Interviewer: The starting design is a nanobody against an HxlR-type helix-turn-helix protein from Bacillota.

The target sequence is MNEQTGGDENGKENAGASICEVLQILGAKWALLVLEGLLKGPQRFNQLQRNLAIVKTQSLTDTLRHLEKNGLVHREVFVTVPVTVEYSLTDKGKEFQIALMEMEKWVQKWGNPPAAESAI

The nanobody sequence is QVQLQESGGGLVQAGESLRLSCAASGGTSSIQLMGWFRQAPGKEREFVASILVKNGKTYAMDFVKGRFTISRDNSKNTLYLQMNSLKPEDTAVYYCAALTAERYSDDEDDLFYWGQGTQVTVSS

Predicted starting complex, target first:
Amino acid sequence: MNEQTGGDENGKENAGASICEVLQILGAKWALLVLEGLLKGPQRFNQLQRNLAIVKTQSLTDTLRHLEKNGLVHREVFVTVPVTVEYSLTDKGKEFQIALMEMEKWVQKWGNPPAAESAI
Amino acid sequence: QVQLQESGGGLVQAGESLRLSCAASGGTSSIQLMGWFRQAPGKEREFVASILVKNGKTYAMDFVKGRFTISRDNSKNTLYLQMNSLKPEDTAVYYCAALTAERYSDDEDDLFYWGQGTQVTVSS
């Protein structure tokens, strides 16, 4: 009976407001790059920093904190030598993979392709 | 915001035991891991042992395995290091360290909050 309630959020007619809310949650382009960087699995801070060399250290810190606060990134501490802290995608963050693939399809159709290896 | 205070250091003879304590205060609910490090004169600080708060899993370096035991009293937010069969090479300043949820780094100095240290001296 109440299936209409669920569809309203997914079929949003005021897409401008919904996009602003998404941008507030996901932040700047660094959020998208960090999420993409974590698609290949858990990474330590310096591994991620090396893979995202364009992102300055403080920007990476702020982005990871933001993504963790919004439930897209999980931070895990391991008793290793040295102590290891790893960052990975939550289920919510992994489902963003579908949206990222759709954005890439859109760019392939409408955009001028950048150099393929420059994104990270 | 997390504050750490070590105690229990002192002078002992080789083969004796000593128990270090570290009381944690401030923001203690955010602590995810606690550990002990040591720094001997003229040497770099080195990791000794750690304990994960959520499940109590521990790790200790091979040079202290079987001699040192790390433990934690959750109700008192106190970390312990039981040091048995002490050797002169264990002489160092021992530091308590705590890793909290808000720290995003691989660098030990930025990852941990540190105590001021307690001196352990083992004479022959």

How does it sit?

Designer: Numbering each chain sequentially, CDR3 lies across the target's Phe45, Asn46, Arg65, Glu68 and Arg75. CDR1, CDR2, the end of CDR3 and the framework's Phe47 and Met61 cover a hydrophobic strand and loop bearing the target's Val77, Val79, Val81, Val83 and Val85. Every structure and outcome here is computed, with no measured affinity behind it.

Interviewer: What does Asp106Glu in CDR3 do?

Designer: It is predicted to weaken binding. Asp106 packs against the target's Phe45 and Asn46 and hydrogen-bonds to Asn46. The longer glutamate may disturb that fit, but the mutant has no reliable pose to inspect. The starting design remains the baseline.

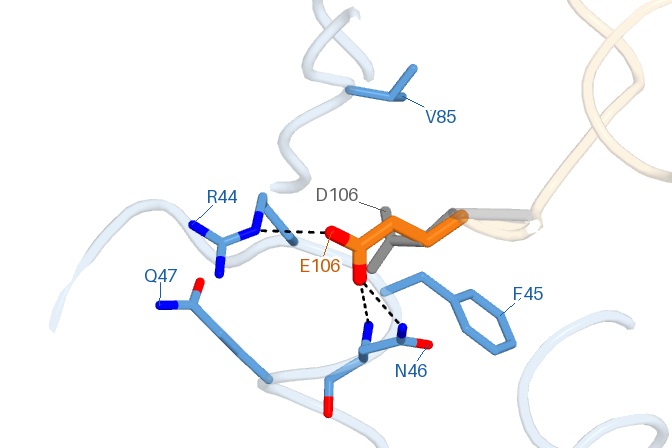
Asp106Glu near the target's Arg44, Phe45 and Asn46, with the old side chain gray, the new one orange and target residues blue. The close-ups each come from a single predicted structure, whose polar contacts are dashed; the text counts only contacts that most of the models share.

Interviewer: And Thr100Val, Ala101Leu and Glu102Ser together, also in CDR3?

Designer: The predicted effect is strongly negative. In the baseline, the backbones of Thr100 and Glu102 hydrogen-bond to the target's Arg75 and Arg65, while Ala101 grazes Arg75. New side chains could reshape this stretch, but the mutant cannot be placed confidently, and no single substitution can be blamed.

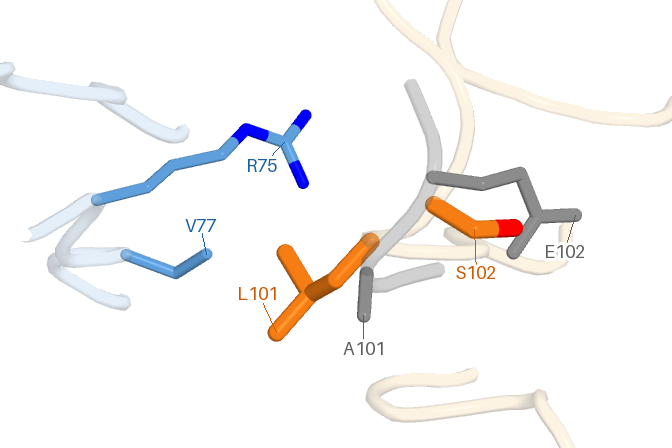
Ala101Leu and Glu102Ser, with the target's Arg75 and Val77.

Interviewer: What about Gln32Glu in CDR1 with Ile51Trp in CDR2?

Designer: This mutant greatly outperforms the baseline in silico and replaces it. Gln32 hydrogen-bonds to the target's Arg75. Glu32, similar in size but negatively charged, forms a salt bridge and packs against that arginine while keeping contact with Val77. The binder's Tyr104 also shifts its packing from Arg75 to Glu68. Position 51 makes no steady target contact either way, so the salt bridge is an appealing explanation, though the tryptophan could contribute indirectly.

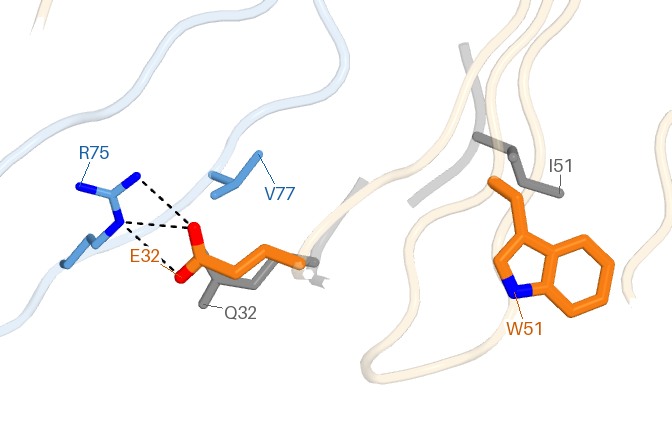
Gln32Glu and Ile51Trp, with the target's Arg75 and Val77.

Interviewer: How do Tyr59Asn in CDR2 and Tyr104Arg in CDR3 fare?

Designer: They are predicted to weaken binding sharply. Tyr104 nestles among the target's Phe45, Thr61, Leu64, Arg65 and Tyr87 and hydrogen-bonds to Glu68. Arginine makes a salt bridge with Glu68, but loses Leu64 and brings positive charge close to Arg65 and Arg75. Tyr59 covers the target's Val79 and Val81, whereas asparagine gains a hydrogen bond to the Val79 backbone but gives up Val81. Either charge repulsion or lost packing could be responsible.

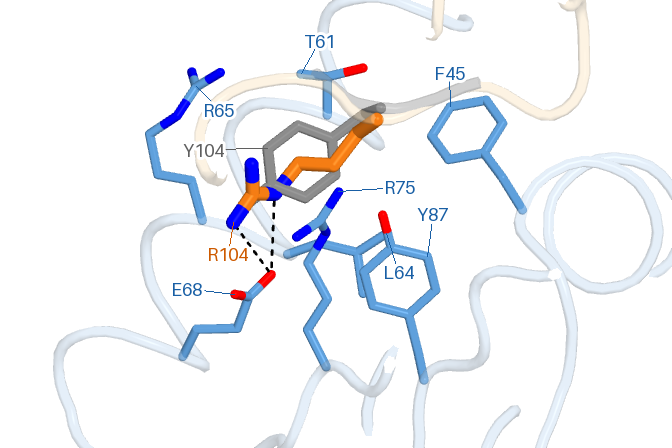
Tyr104Arg among the target's Phe45, Leu64, Arg65, Glu68, Arg75 and Tyr87.

Interviewer: What does Asp106Glu do on the current baseline?

Designer: It underperforms in silico. Here Asp106 forms a salt bridge with the target's Arg44 and hydrogen-bonds to the backbones of Phe45 and Asn46. Glutamate keeps the bridge and its hold on Asn46 but loses the Phe45 bond, and the binder's Leu111 leaves the target's Val85. The extra length seems awkward in this setting.

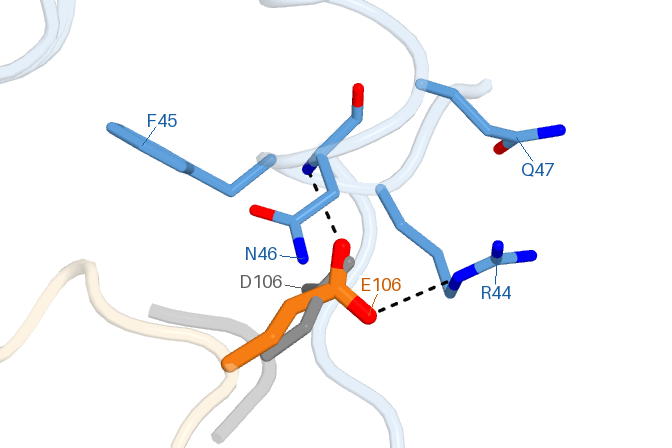
Asp106Glu beside the target's Arg44, Phe45 and Asn46.

Interviewer: And Tyr59Ile?

Designer: The predicted effect is positive, and this becomes the baseline. Like tyrosine, isoleucine packs against the target's Val79 and Val81, while the binder's Leu99 takes over from Leu33 at the target's Val83. A compact, branched hydrocarbon may fit the valines better than a ring, although the similar contacts leave that uncertain.

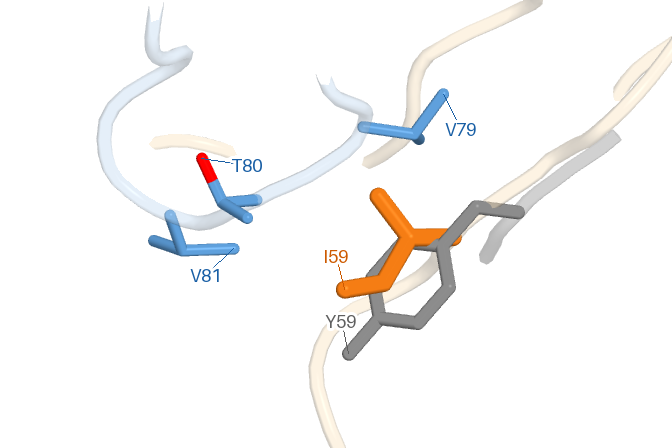
Tyr59Ile against the target's Val79, Thr80 and Val81.

Interviewer: With Ile59 in place, what happens with Asp106Glu?

Designer: Again it is predicted to weaken binding. The salt bridge to the target's Arg44 survives, but the packing and backbone bond at Phe45 go. Although the binder's Ile59 picks up the target's Thr80, Leu99 and Leu111 lose Val77 and Val85 respectively, suggesting a wider shift in CDR3.

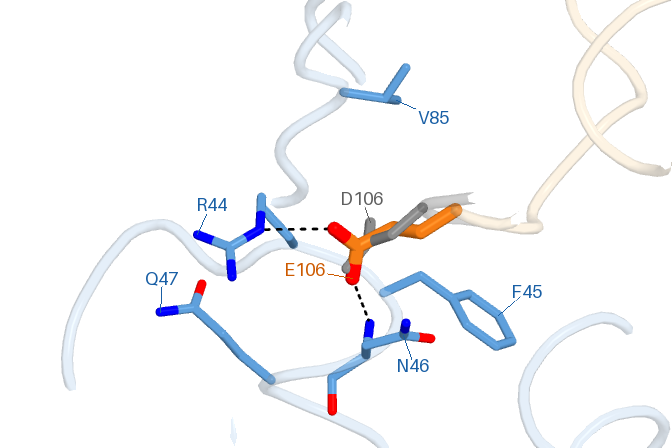
Asp106Glu with the target's Arg44, Phe45, Asn46 and Val85.

Interviewer: What about Ser105Gly and Phe112Val in CDR3?

Designer: That mutant underperforms badly in silico. Phe112 rests on the target's Val83, while the smaller valine makes no steady contact. Position 105 only brushes the target either way, but glycine may loosen the loop. The binder's Leu33 regains Val83, yet Ile59 loses Val81 and Asp106 loses its bond to Phe45. Either substitution could be at fault.

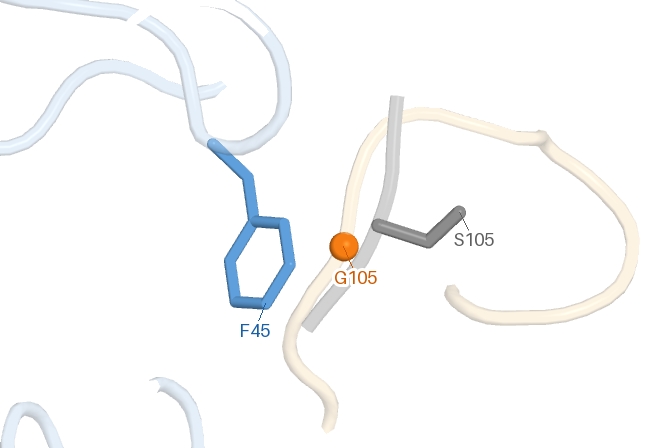
Ser105Gly near the target's Phe45.

Interviewer: And Ala101Ser alone?

Designer: The predicted effect is neutral, so the baseline stays. Both small side chains merely graze the target's Arg75, and the added hydroxyl finds no partner on the target.

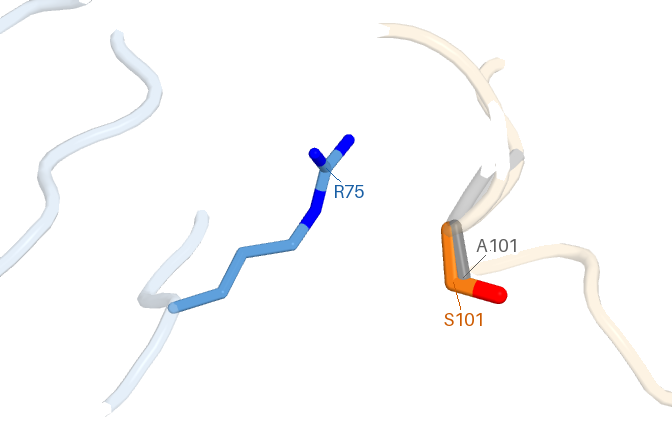
Ala101Ser beside the target's Arg75.

Interviewer: What comes of Ser50Tyr in CDR2 with Glu102Met?

Designer: The pair is predicted to weaken binding greatly. Ser50 hardly reaches the target's Val79, whereas tyrosine packs against Val79 and Val83. However, the binder's Leu33 and Leu52 both lose the target's Val77, so the ring may be crowding its neighbours. Met102 keeps the backbone bond to the target's Arg65 but removes a negative charge near it, which could also matter.

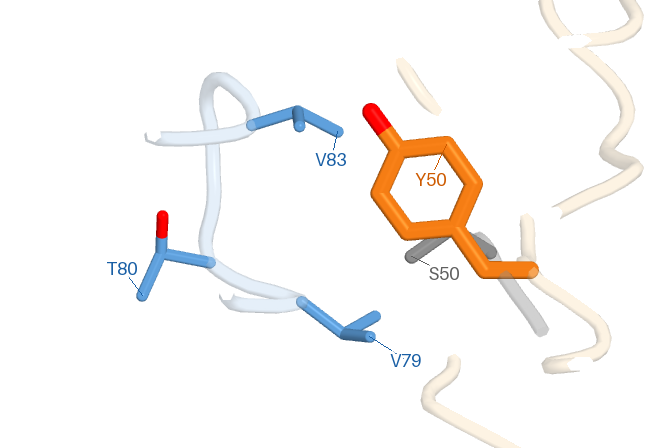
Ser50Tyr with the target's Val79, Thr80 and Val83.

Interviewer: And Leu52Met with Ile59His, both in CDR2?

Designer: Their predicted effect is heavily negative. Leu52 packs against the target's Val77 and Val79, which methionine only skims. The more polar histidine keeps Val79 but loses Val81, and the binder's Glu32 and Leu33 also come away from Val77. Poorer coverage of the valines is the likely cause, though I cannot divide it between the substitutions.

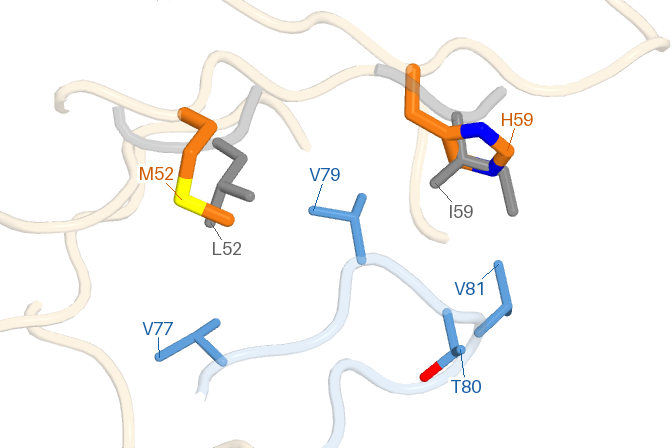
Leu52Met and Ile59His along the target's Val77, Val79, Thr80 and Val81.

Interviewer: What about Ala101Ser, Asp106Glu and Leu111Met together?

Designer: This combination is predicted to strengthen binding, and all three enter the baseline. Ser101 still just grazes the target's Arg75. Glu106 now keeps all of aspartate's contacts with Arg44, Phe45 and Asn46, adding another hydrogen bond to Asn46. Leu111 packs against the target's Val85, whereas Met111 moves to Val83, where the binder's Leu33 also replaces Leu99.

Alone, Ala101Ser is neutral and Asp106Glu is unfavorable. The flexible methionine may let the loop accommodate glutamate, but Leu111Met never appears by itself, so the credit belongs to the combination.

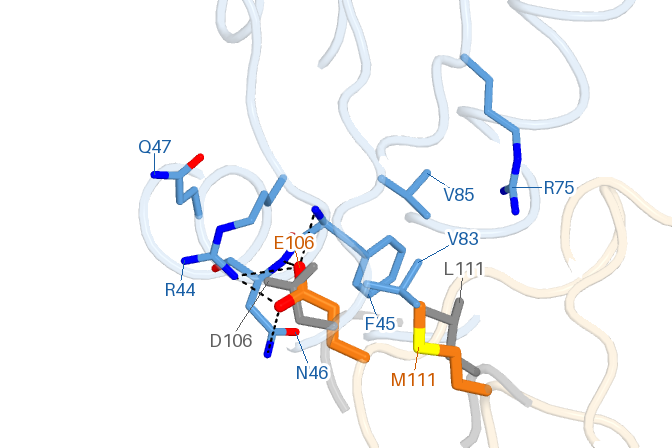
Asp106Glu and Leu111Met with the target's Arg44, Phe45, Asn46, Val83 and Val85.

Interviewer: What does Arg103Ile in CDR3 do?

Designer: It performs about the same in silico, and Arg103 stays. Both residues hydrogen-bond to the target's Arg75 through the backbone, which may explain why so different a side chain is tolerated.

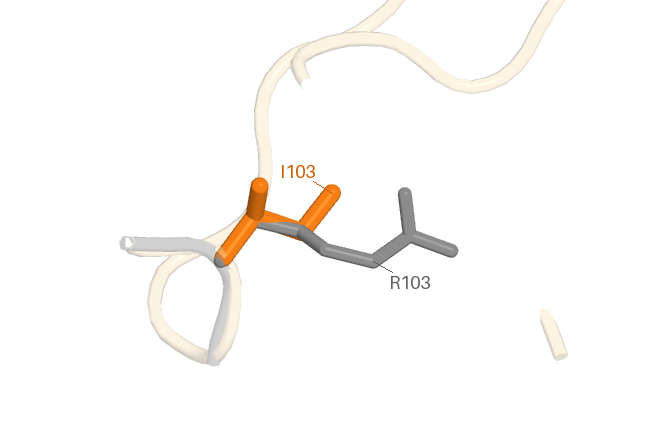
Arg103Ile, with no target residue close enough to be drawn.

Interviewer: And Leu33Asp in CDR1 with Glu102Tyr?

Designer: Together they are predicted to weaken binding severely. Leu33 lies against the target's Val77 and Val83, an unwelcoming place for a charge, and tyrosine puts a bulky ring where Glu102's backbone bonds to the target's Arg65. With no trustworthy pose for the mutant, both explanations are conjecture.

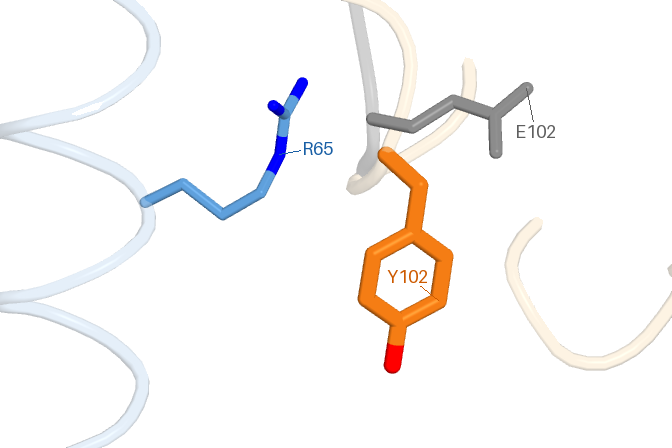
Glu102Tyr near the target's Arg65, with the mutant laid onto the baseline's pose.

Interviewer: How about Arg103Tyr?

Designer: It underperforms in silico. The backbone bond to the target's Arg75 persists, and the binder's Tyr104 and Ser105 even gain contacts, but Glu32 stops packing against Arg75. Since isoleucine is tolerated, losing the positive charge is an unlikely cause. The ring may nudge the loop, though the contacts do not settle it.

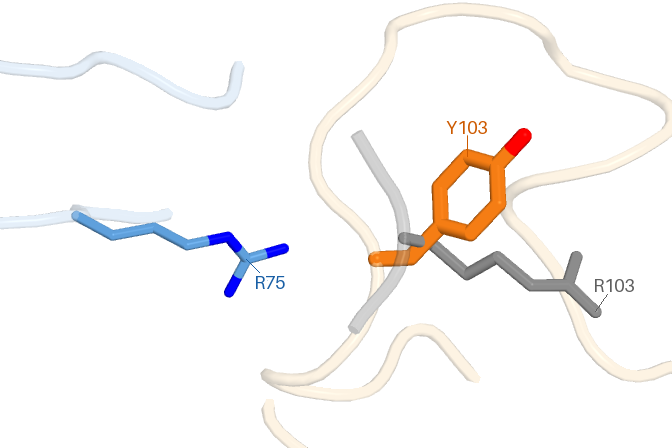
Arg103Tyr near the target's Arg75.

Interviewer: And Glu32Asn?

Designer: The predicted effect is negative, and large. Asparagine still touches the target's Val77, but offers Arg75 only a hydrogen bond in place of glutamate's salt bridge and packing. It is both shorter and neutral. Taken with the earlier gain when glutamate replaces glutamine alongside Ile51Trp, this suggests the charge matters.

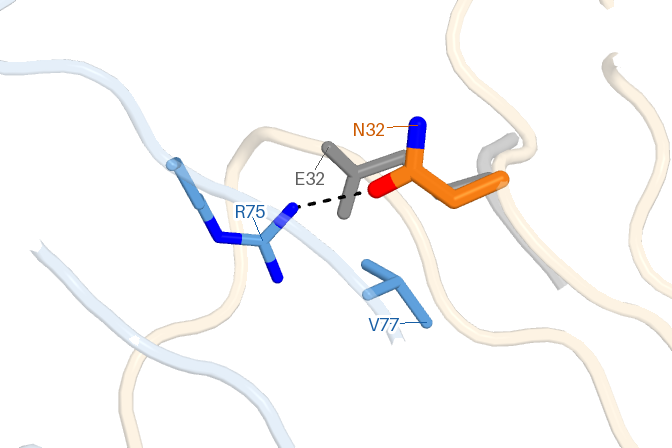
Glu32Asn with the target's Arg75 and Val77.

Interviewer: Which design comes out best overall?

Designer: The one carrying Gln32Glu, Ile51Trp, Tyr59Ile, Ala101Ser, Asp106Glu and Leu111Met. It far outperforms the starting design in silico, with a confidently predicted interface.

Its sequence is QVQLQESGGGLVQAGESLRLSCAASGGTSSIELMGWFRQAPGKEREFVASWLVKNGKTIAMDFVKGRFTISRDNSKNTLYLQMNSLKPEDTAVYYCAALTSERYSEDEDDMFYWGQGTQVTVSS

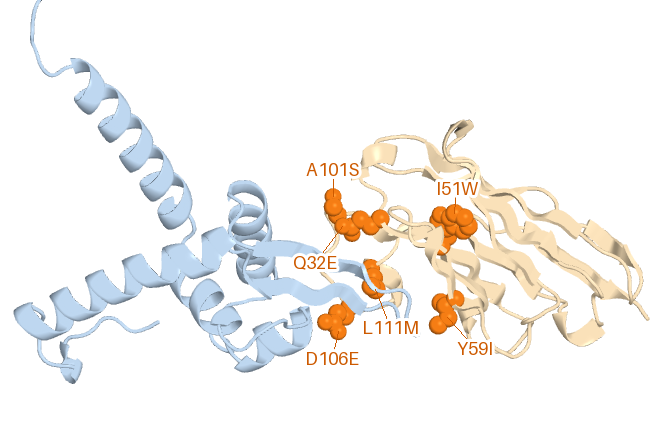
The final complex, with the target pale blue, the binder pale orange and side chains that differ from the start as orange spheres.

Interviewer: What does this target want from a binder?

Designer: The predictions favor acidic partners for its arginines: Glu32 for Arg75, and an acid at binder position 106 for Arg44, with glutamate preferred only alongside Ser101 and Met111. The binder's Lys54 pairs with the target's Glu76, and Tyr104 supplies a ring and hydroxyl for the pocket around the target's Phe45 and Glu68.

The target's valines appear to want close-fitting hydrophobic side chains, such as the binder's Leu33, Leu52, Ile59, Met111 and Phe112. Binder positions 100, 102 and 103 bond through their backbones, so that stretch probably needs to keep its shape.

The predictions argue against a neutral amide at binder position 32 and tyrosine at 103. Less certainly, since these come from combined substitutions, they discourage positive charge at 104, replacing Glu102, bulk at 50, a small residue at 112, and polar residues at 33 or 59 facing the valines.